# Substitutions in an antibody Fv against FlgB

The target was FlgB, a rod protein of the flagellar basal body, from a Planctomycetota bacterium. The site was mostly helical, with exposed hydrophobic side chains bordered by charged ones. No binding was measured: the structures were predicted, and every outcome was inferred from them.

Target: MDLFNQNIDLVSRMLSATTRRHEVIASNLANINVPNYRAREFRFDEAFERALTSGDVDRALNVTGEVVIDEDAPVKADGNSVRMDREFGKLQKNQLAFGFYAGILQQRLATMRRAISGNA

Starting Fv: VH: QVQLVQSGAEVKKPGSSVKVSCKASGGSLSSHFISWVRQAPGQGLEWMGGILPFFGYTNYAQKFQGRVTITADESTSTAYMELSSLRSEDTAVYYCARPGSSDPFSPFISSSDKVIWGQGTTVTVSS VL: QSALTQPASVSASPGQSITISCTGTSSNIGGLLFVSWYQQHPGKAPKLLIFDVSNRPSGVSHRFSGSKSGNTASLTISGLQAEDEADYYCASLDESFHLVFGTGTKVTVL

Predicted structure:
Amino acid sequence: MDLFNQNIDLVSRMLSATTRRHEVIASNLANINVPNYRAREFRFDEAFERALTSGDVDRALNVTGEVVIDEDAPVKADGNSVRMDREFGKLQKNQLAFGFYAGILQQRLATMRRAISGNA
Amino acid sequence: QVQLVQSGAEVKKPGSSVKVSCKASGGSLSSHFISWVRQAPGQGLEWMGGILPFFGYTNYAQKFQGRVTITADESTSTAYMELSSLRSEDTAVYYCARPGSSDPFSPFISSSDKVIWGQGTTVTVSS
Amino acid sequence: QSALTQPASVSASPGQSITISCTGTSSNIGGLLFVSWYQQHPGKAPKLLIFDVSNRPSGVSHRFSGSKSGNTASLTISGLQAEDEADYYCASLDESFHLVFGTGTKVTVL
Repeated sequence: MDLFNQNIDLVSRMLSATTRRHEVIASNLANINVPNYRAREFRFDEAFERALTSGDVDRALNVTGEVVIDEDAPVKADGNSVRMDREFGKLQKNQLAFGFYAGILQQRLATMRRAISGNA
Repeated sequence: QVQLVQSGAEVKKPGSSVKVSCKASGGSLSSHFISWVRQAPGQGLEWMGGILPFFGYTNYAQKFQGRVTITADESTSTAYMELSSLRSEDTAVYYCARPGSSDPFSPFISSSDKVIWGQGTTVTVSS
Repeated sequence: QSALTQPASVSASPGQSITISCTGTSSNIGGLLFVSWYQQHPGKAPKLLIFDVSNRPSGVSHRFSGSKSGNTASLTISGLQAEDEADYYCASLDESFHLVFGTGTKVTVL
């Protein structure tokens, strides 16, 4: 029971995180032509991983992530570091991540329906 | 630096079960989708299923649904694959595989720049 | 469920280039960007050569390149060397998050 509820909460955190990643990617694309704009990324995996490594499940459930500069993105002549091909790749991977965790949530809800209608 | 060490070779009779272990050293398994892949003699690679331990998620290839059970013990950083109702065609080398990096948004070996393989476990099913 | 289709064997002389095809469906190779390629020498575990269709891991020779078009992914080995003689497998994640391997291709260096 506690593991089942904990899994739903963790999946909900991941779905929220993928939504935040989408917003940051969209913001980068909206600023692709703004001089000196540096591409940003939503970092959730490092904070989440640290909480997991510490064994603190409650801390993992409370990770909100942070928006940071994408230091790996090369800076163009106008000081802007947003590249369409780089952001599009991140968007496609983020869509896959959202679909994956949405599928896990659907699986958990189906399990809950079976448990409510009868044990086994 | 992360290594996957699997249990030793097994000889089994038809109709029995086998449970192969895969222990991570120098890292954890919790946030990675751990895959089990087998290879029969002279044959190709065949994905059996896997587990993402932290989220309590398992996924099995349709061919093995009902015969395979994949579990993990996070306290010992060990994943297990149990295959029941063994037949001679289950004779194969069984591998575990993990992505090299921890990325909950991309926990699969197919999307990782590094894949860590166990050394393989030979299972022989003969009467 | 069905394995991705690869040619059973390909052979060429040292220094030549070869291309190995890997054909799936719209639910795996055609619809997703998660194609990988593995090299396997006899008695050894597979080694990753290409991930995400066309990316090389650190330490993999630039002689290996990957691409895809429609439902077909391709691995190209340029400047073929004796050590490239091995079995090669493609793999793709599908929409059900199953990992699907190709049938395998034996590369022979003449």

Numbering is sequential along each chain. H: and L: mark the antibody's heavy and light chains, and unprefixed residues belong to the target.

In the starting model, CDR-H2 lay across Leu10, Phe48, Phe100 and Ile104, while CDR-H3 reached toward Met14 and Arg21. The light chain met the helix bearing Lys93 and Leu96, with L:Asp52 forming a salt bridge to the lysine. Each mutant was built on, and compared with, the best design so far, called the reference.

## 1. H:S106D

H:Ser106, in CDR-H3, only grazed Lys93. Replacing it with aspartate was predicted to destabilize the complex. The carboxylate found no steady partner, and nearby packing against Asp45 and Glu49 was lost. An added negative charge may have suited a loop beside those acids poorly.

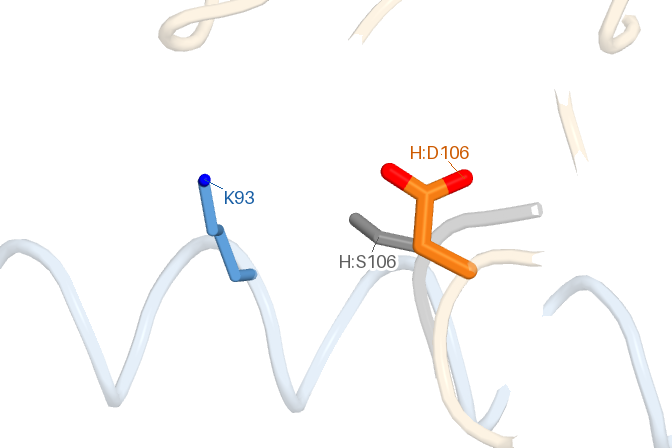
H:S106D near Lys93, with the old side chain gray, the new one orange and target residues blue. Dashes in these pictures mark polar contacts in a single prediction; the text counts only contacts that most of the models share.

## 2. H:P107R and L:L32P

H:Pro107 in CDR-H3 brushed Phe100, and L:Leu32 in CDR-L1 brushed Leu96. The mutant scored level with the reference. H:Arg107 formed a salt bridge with Glu49 and a hydrogen bond to Tyr101, while L:Pro32 packed against Gln92 and Leu96. Losses elsewhere, including the bond from H:Ser102 to Glu49, may have offset these gains.

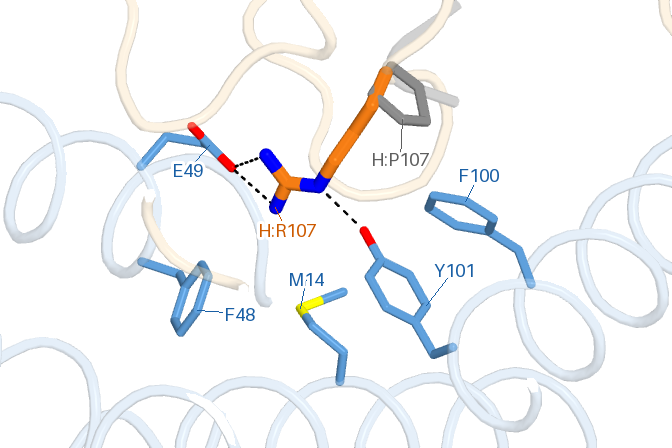
H:P107R with Phe48, Glu49, Phe100 and Tyr101.

## 3. H:P104K and H:F105V

In CDR-H3, H:Pro104 rested on Met14, Asp45 and Phe48, its backbone hydrogen-bonded to Tyr101. H:Phe105 sat among Met14, Ala17, Thr18, Arg21, Phe44 and Ala97. Changing both was expected to hurt badly. H:Lys104 kept only Asp45, and H:Val105 touched Lys93 instead of the pocket. The loop had apparently lost its hydrophobic anchor, though neither substitution could be blamed separately.

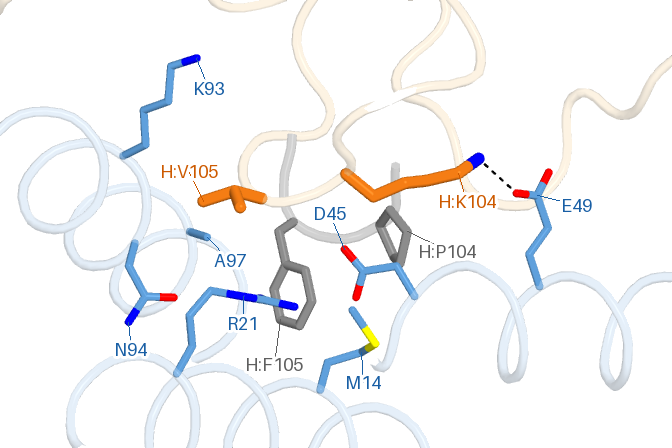
H:P104K and H:F105V with Met14, Arg21, Asp45 and Lys93.

## 4. H:Y57L and H:F108S

H:Tyr57 in CDR-H2 covered Phe100, Ile104 and Gln107, and H:Phe108 in CDR-H3 also leaned on Phe100. This mutant scored far below the reference. H:Leu57 no longer reached Gln107, H:Ser108 made no lasting contact, and H:Phe55 slipped off Met14 and Tyr101. Removing both rings probably left Phe100 poorly covered and loosened the neighboring packing.

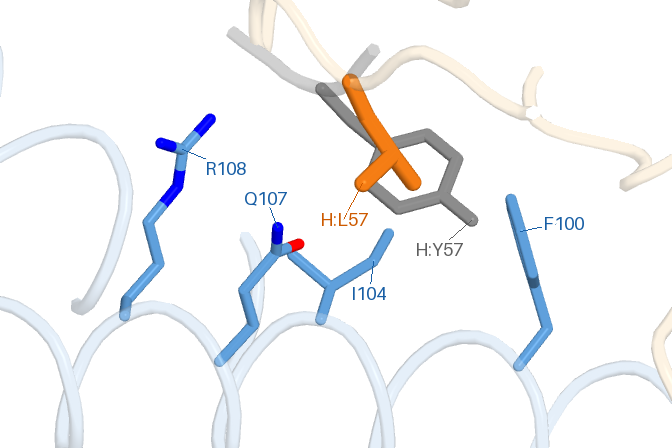
H:Y57L with Phe100, Ile104 and Gln107.

## 5. H:F54W and L:L32E

H:Phe54 in CDR-H2 contacted Leu10, Phe48 and Leu52, while L:Leu32 skimmed Leu96. Predicted stability hardly moved. The larger indole spread onto Ala51, Gly55, Val57 and Ala60 but gave up Phe48, perhaps an even exchange. L:Glu32 stayed peripheral.

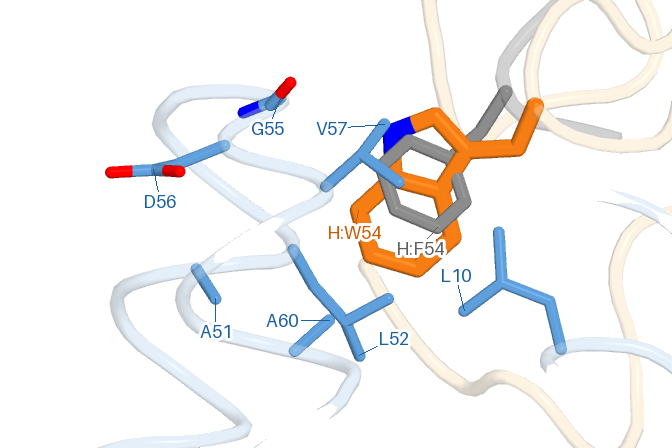
H:F54W with Leu10, Ala51, Leu52 and Val57.

## 6. H:G56Q and L:L33F

The backbone of H:Gly56 in CDR-H2 hydrogen-bonded to Arg108, and L:Leu33 in CDR-L1 lay against Gln92. Together, the substitutions were predicted to stabilize the complex, and both were carried into the new reference.

H:Gln56 kept the backbone bond, while L:Phe33 packed against Leu96, a more natural partner for a nonpolar ring. Hydrogen bonds also appeared from H:Ser28 to Thr53 and from H:Phe55 to Asn7, although H:Ser102 lost its hold on Glu49. Either substitution could have been responsible for the gain.

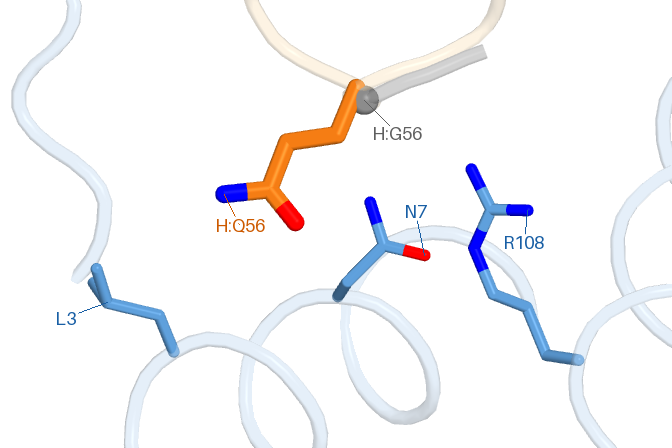
H:G56Q with Leu3, Asn7 and Arg108.

## 7. H:F54I and H:F105L

H:Phe54 now touched Leu10, Leu52 and the stretch from Gly55 to Ala60, and H:Phe105 filled the pocket around Met14 and Arg21. Making both aliphatic was expected neither to help nor to hurt. H:Ile54 retained just Leu10 and Leu52. H:Leu105 stayed in the pocket, giving up Phe42, Phe44 and Ala97 but gaining Tyr101, and H:Asp103 formed a salt bridge with Arg21. Gains and losses may have cancelled.

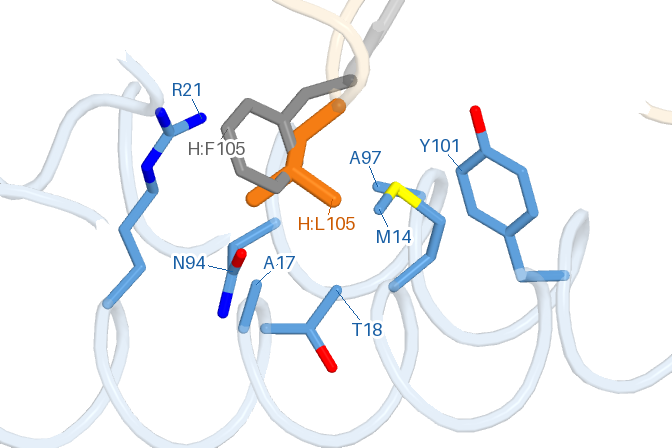
H:F105L with Met14, Ala17, Thr18, Arg21 and Tyr101.

## 8. H:F55L and H:S111H

H:Phe55 in CDR-H2 packed against Leu10, Val11, Met14 and Tyr101, with backbone bonds to Asn7 and Arg108. H:Ser111 in CDR-H3 just reached Lys93. The mutant scored above the reference and replaced it, so both substitutions stayed.

H:Leu55 let go of Met14 and Asn7, and H:His111 lightly touched Lys93 and Leu96. Meanwhile, H:Phe54 and H:Pro104 both regained Phe48. The smaller hydrophobe may have let its neighbors settle, but its contribution was not separated from the histidine's.

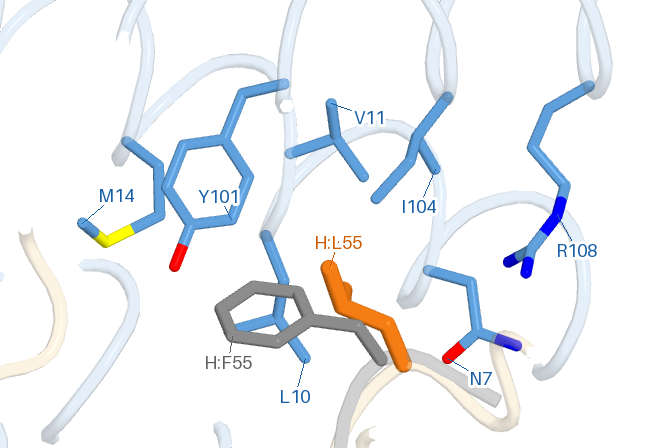
H:F55L with Leu10, Val11, Met14, Tyr101 and Arg108.

## 9. H:L55H and H:S102K

H:Leu55 lay against Leu10, Val11 and Tyr101, and H:Ser102 in CDR-H3 had only glancing contact with Asp45 and Glu49. The prediction was a strongly destabilized complex. H:His55 lost Val11, and H:Phe54 came off Phe48. H:Lys102 packed against Glu49 without forming a salt bridge. A polar ring in the hydrophobic patch was a likely cost, though the lysine may have contributed.

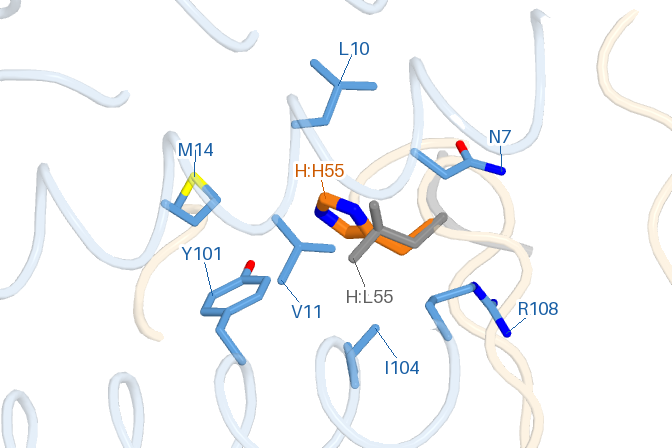
H:L55H with Leu10, Val11, Tyr101 and Arg108.

## 10. H:Y57M and L:L32N

H:Tyr57 rested on Phe100 and Ile104. L:Leu32 by now packed against Gln92 and Leu96, with a backbone bond to Gln92. The mutant scored about the same as the reference. Methionine preserved the tyrosine's contacts, suggesting that a flexible hydrophobe could stand in for the ring. L:Asn32 kept Gln92 but lost Leu96.

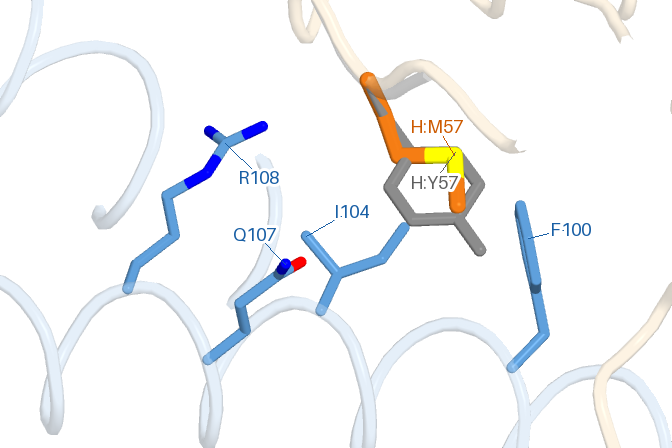
H:Y57M with Phe100 and Ile104.

## 11. L:G31Q

L:Gly31 in CDR-L1 had no steady contact with the target. Glutamine there left predicted stability essentially unchanged. It found no partner either, and the neighboring L:Leu32 bond to Gln92 and L:Phe33 contact with Leu96 disappeared at no evident cost.

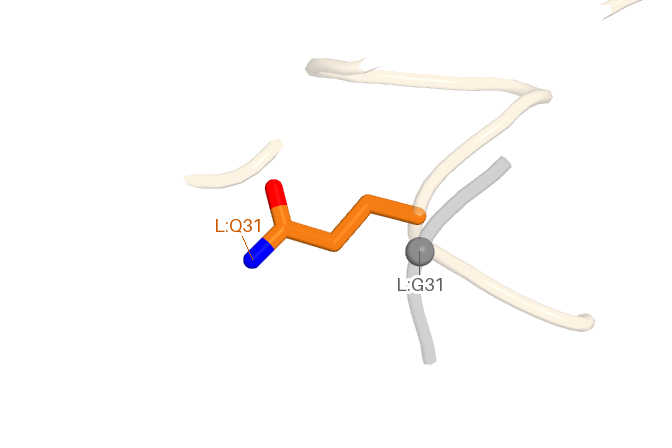
L:G31Q, with no target residue close enough to be drawn.

## 12. H:L55N and H:P104F

H:Leu55 occupied the patch of Leu10, Val11 and Tyr101, while H:Pro104 sat on Met14, Asp45 and Phe48. These substitutions were expected to hurt. H:Asn55 added hydrogen bonds to Asn7 and Arg108 but left Leu10 and Tyr101. H:Phe104 kept the proline's contacts and added Glu49, while H:Phe105 lost Met14. The new polar bonds probably failed to repay the lost hydrophobic burial, and removing the proline may also have loosened CDR-H3.

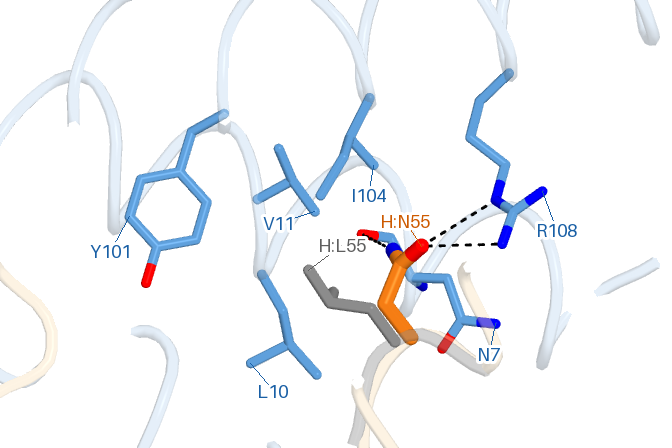
H:L55N with Asn7, Leu10, Val11, Tyr101 and Arg108.

## 13. H:L55K and L:L32Y

H:Leu55 again started from Leu10, Val11 and Tyr101, and L:Leu32 from Gln92 and Leu96. The mutant fell far below the reference in the predictions. H:Lys55 held only Val11 and the backbone bond to Arg108, while L:Tyr32 exchanged Leu96 for Gln95. Since mutants varying L:Leu32 had been neutral before, the likelier cause was the positive charge placed in a nonpolar patch beside Arg108.

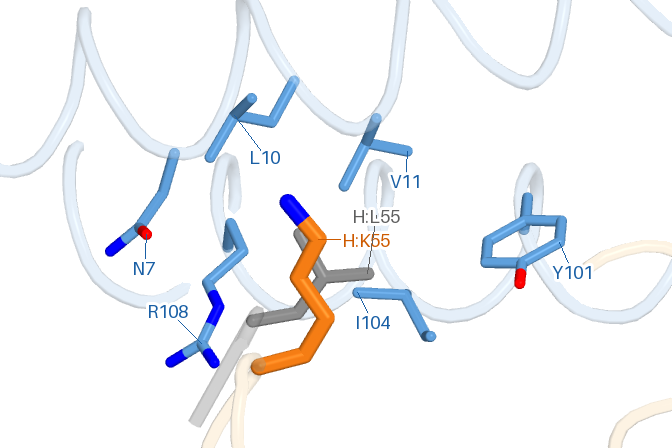
H:L55K with Leu10, Val11, Tyr101 and Arg108.

## 14. H:S102R

H:Ser102 sat at the fringe of Asp45 and Glu49. Arginine was predicted to make little difference. It engaged neither acid firmly, although H:Ser28 gained a hydrogen bond to Glu49. That a cation was tolerated here hinted that H:L55H had been the main liability in mutant 9.

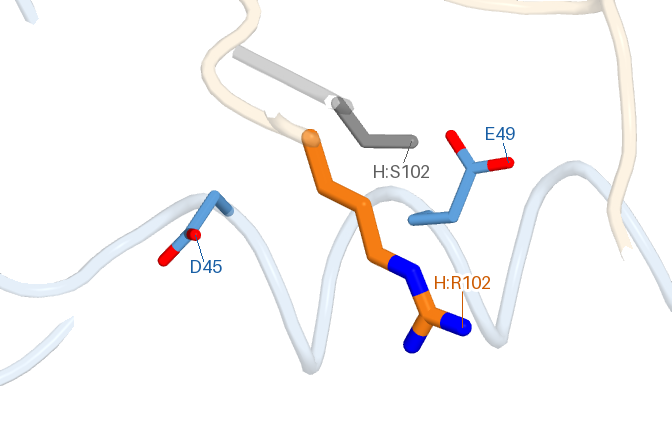
H:S102R with Asp45 and Glu49.

## 15. H:F105L

H:Phe105 was surrounded by Met14, Ala17, Thr18, Arg21, Phe42 and Phe44. Leucine, this time introduced alone, was predicted to stabilize the complex and was kept.

It preserved all those contacts, and the salt bridge from H:Asp103 to Arg21 appeared, as in mutant 7. H:Leu52 also gained Tyr101, though H:Leu55 lost Leu10 and H:Pro104 lost Met14. The smaller side chain may have filled the pocket while leaving room for the ion pair. The neutral result in mutant 7 could have reflected a cost of H:F54I or the different background.

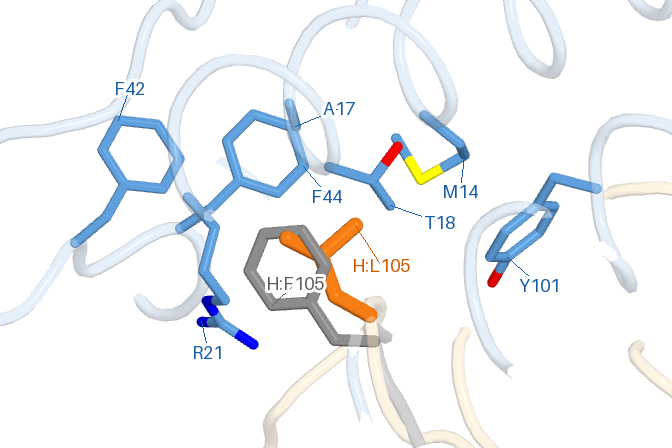
H:F105L with Met14, Ala17, Thr18, Arg21, Phe42 and Phe44.

## The final design

Mutant 15 was the best overall, carrying H:F55L, H:G56Q, H:F105L, H:S111H and L:L33F. It scored far above the starting Fv, and its interface was predicted with confidence.

Final Fv: VH: QVQLVQSGAEVKKPGSSVKVSCKASGGSLSSHFISWVRQAPGQGLEWMGGILPFLQYTNYAQKFQGRVTITADESTSTAYMELSSLRSEDTAVYYCARPGSSDPLSPFISHSDKVIWGQGTTVTVSS VL: QSALTQPASVSASPGQSITISCTGTSSNIGGLFFVSWYQQHPGKAPKLLIFDVSNRPSGVSHRFSGSKSGNTASLTISGLQAEDEADYYCASLDESFHLVFGTGTKVTVL

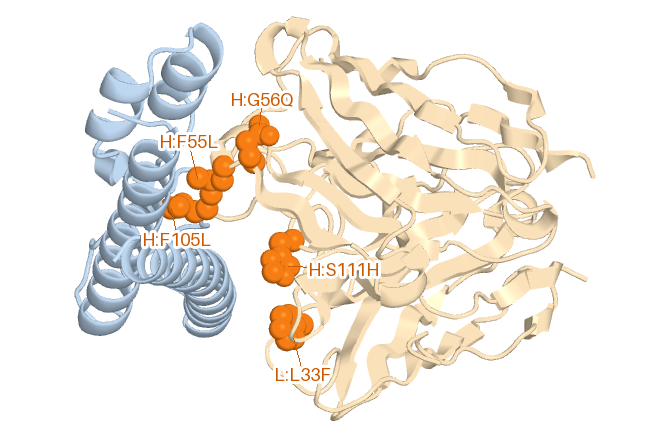
The final complex, with the target pale blue, the binder pale orange and the side chains that differ from the start as orange spheres.

## What FlgB asked of a binder

The predictions favored a hydrophobic center built from CDR-H2 and CDR-H3. Leucine suited H:105, in the pocket by Met14 and Arg21, and H:55, against Val11 and Tyr101. Phe48 was covered by H:Phe54 and H:Pro104, and Phe100 by H:Leu52, H:Tyr57, H:Phe108 and L:Phe97, with methionine tolerated at H:57. L:Phe33 and H:His111 met Leu96, though each was introduced only with another substitution.

Around this center, the favored model paired H:Asp103 with Arg21, L:Asp52 with Lys93, and the H:55 backbone with Arg108. Changes at L:31 and L:32, and arginine at H:102 or H:107, brought no predicted gain.

The predictions argued against polar or charged side chains at H:55, aspartate at H:106, replacing H:Pro104 and H:Phe105 with lysine and valine, and stripping the rings at H:57 and H:108 together. Most of that evidence came from double mutants, but it consistently favored keeping the hydrophobic surface covered over adding polar contacts.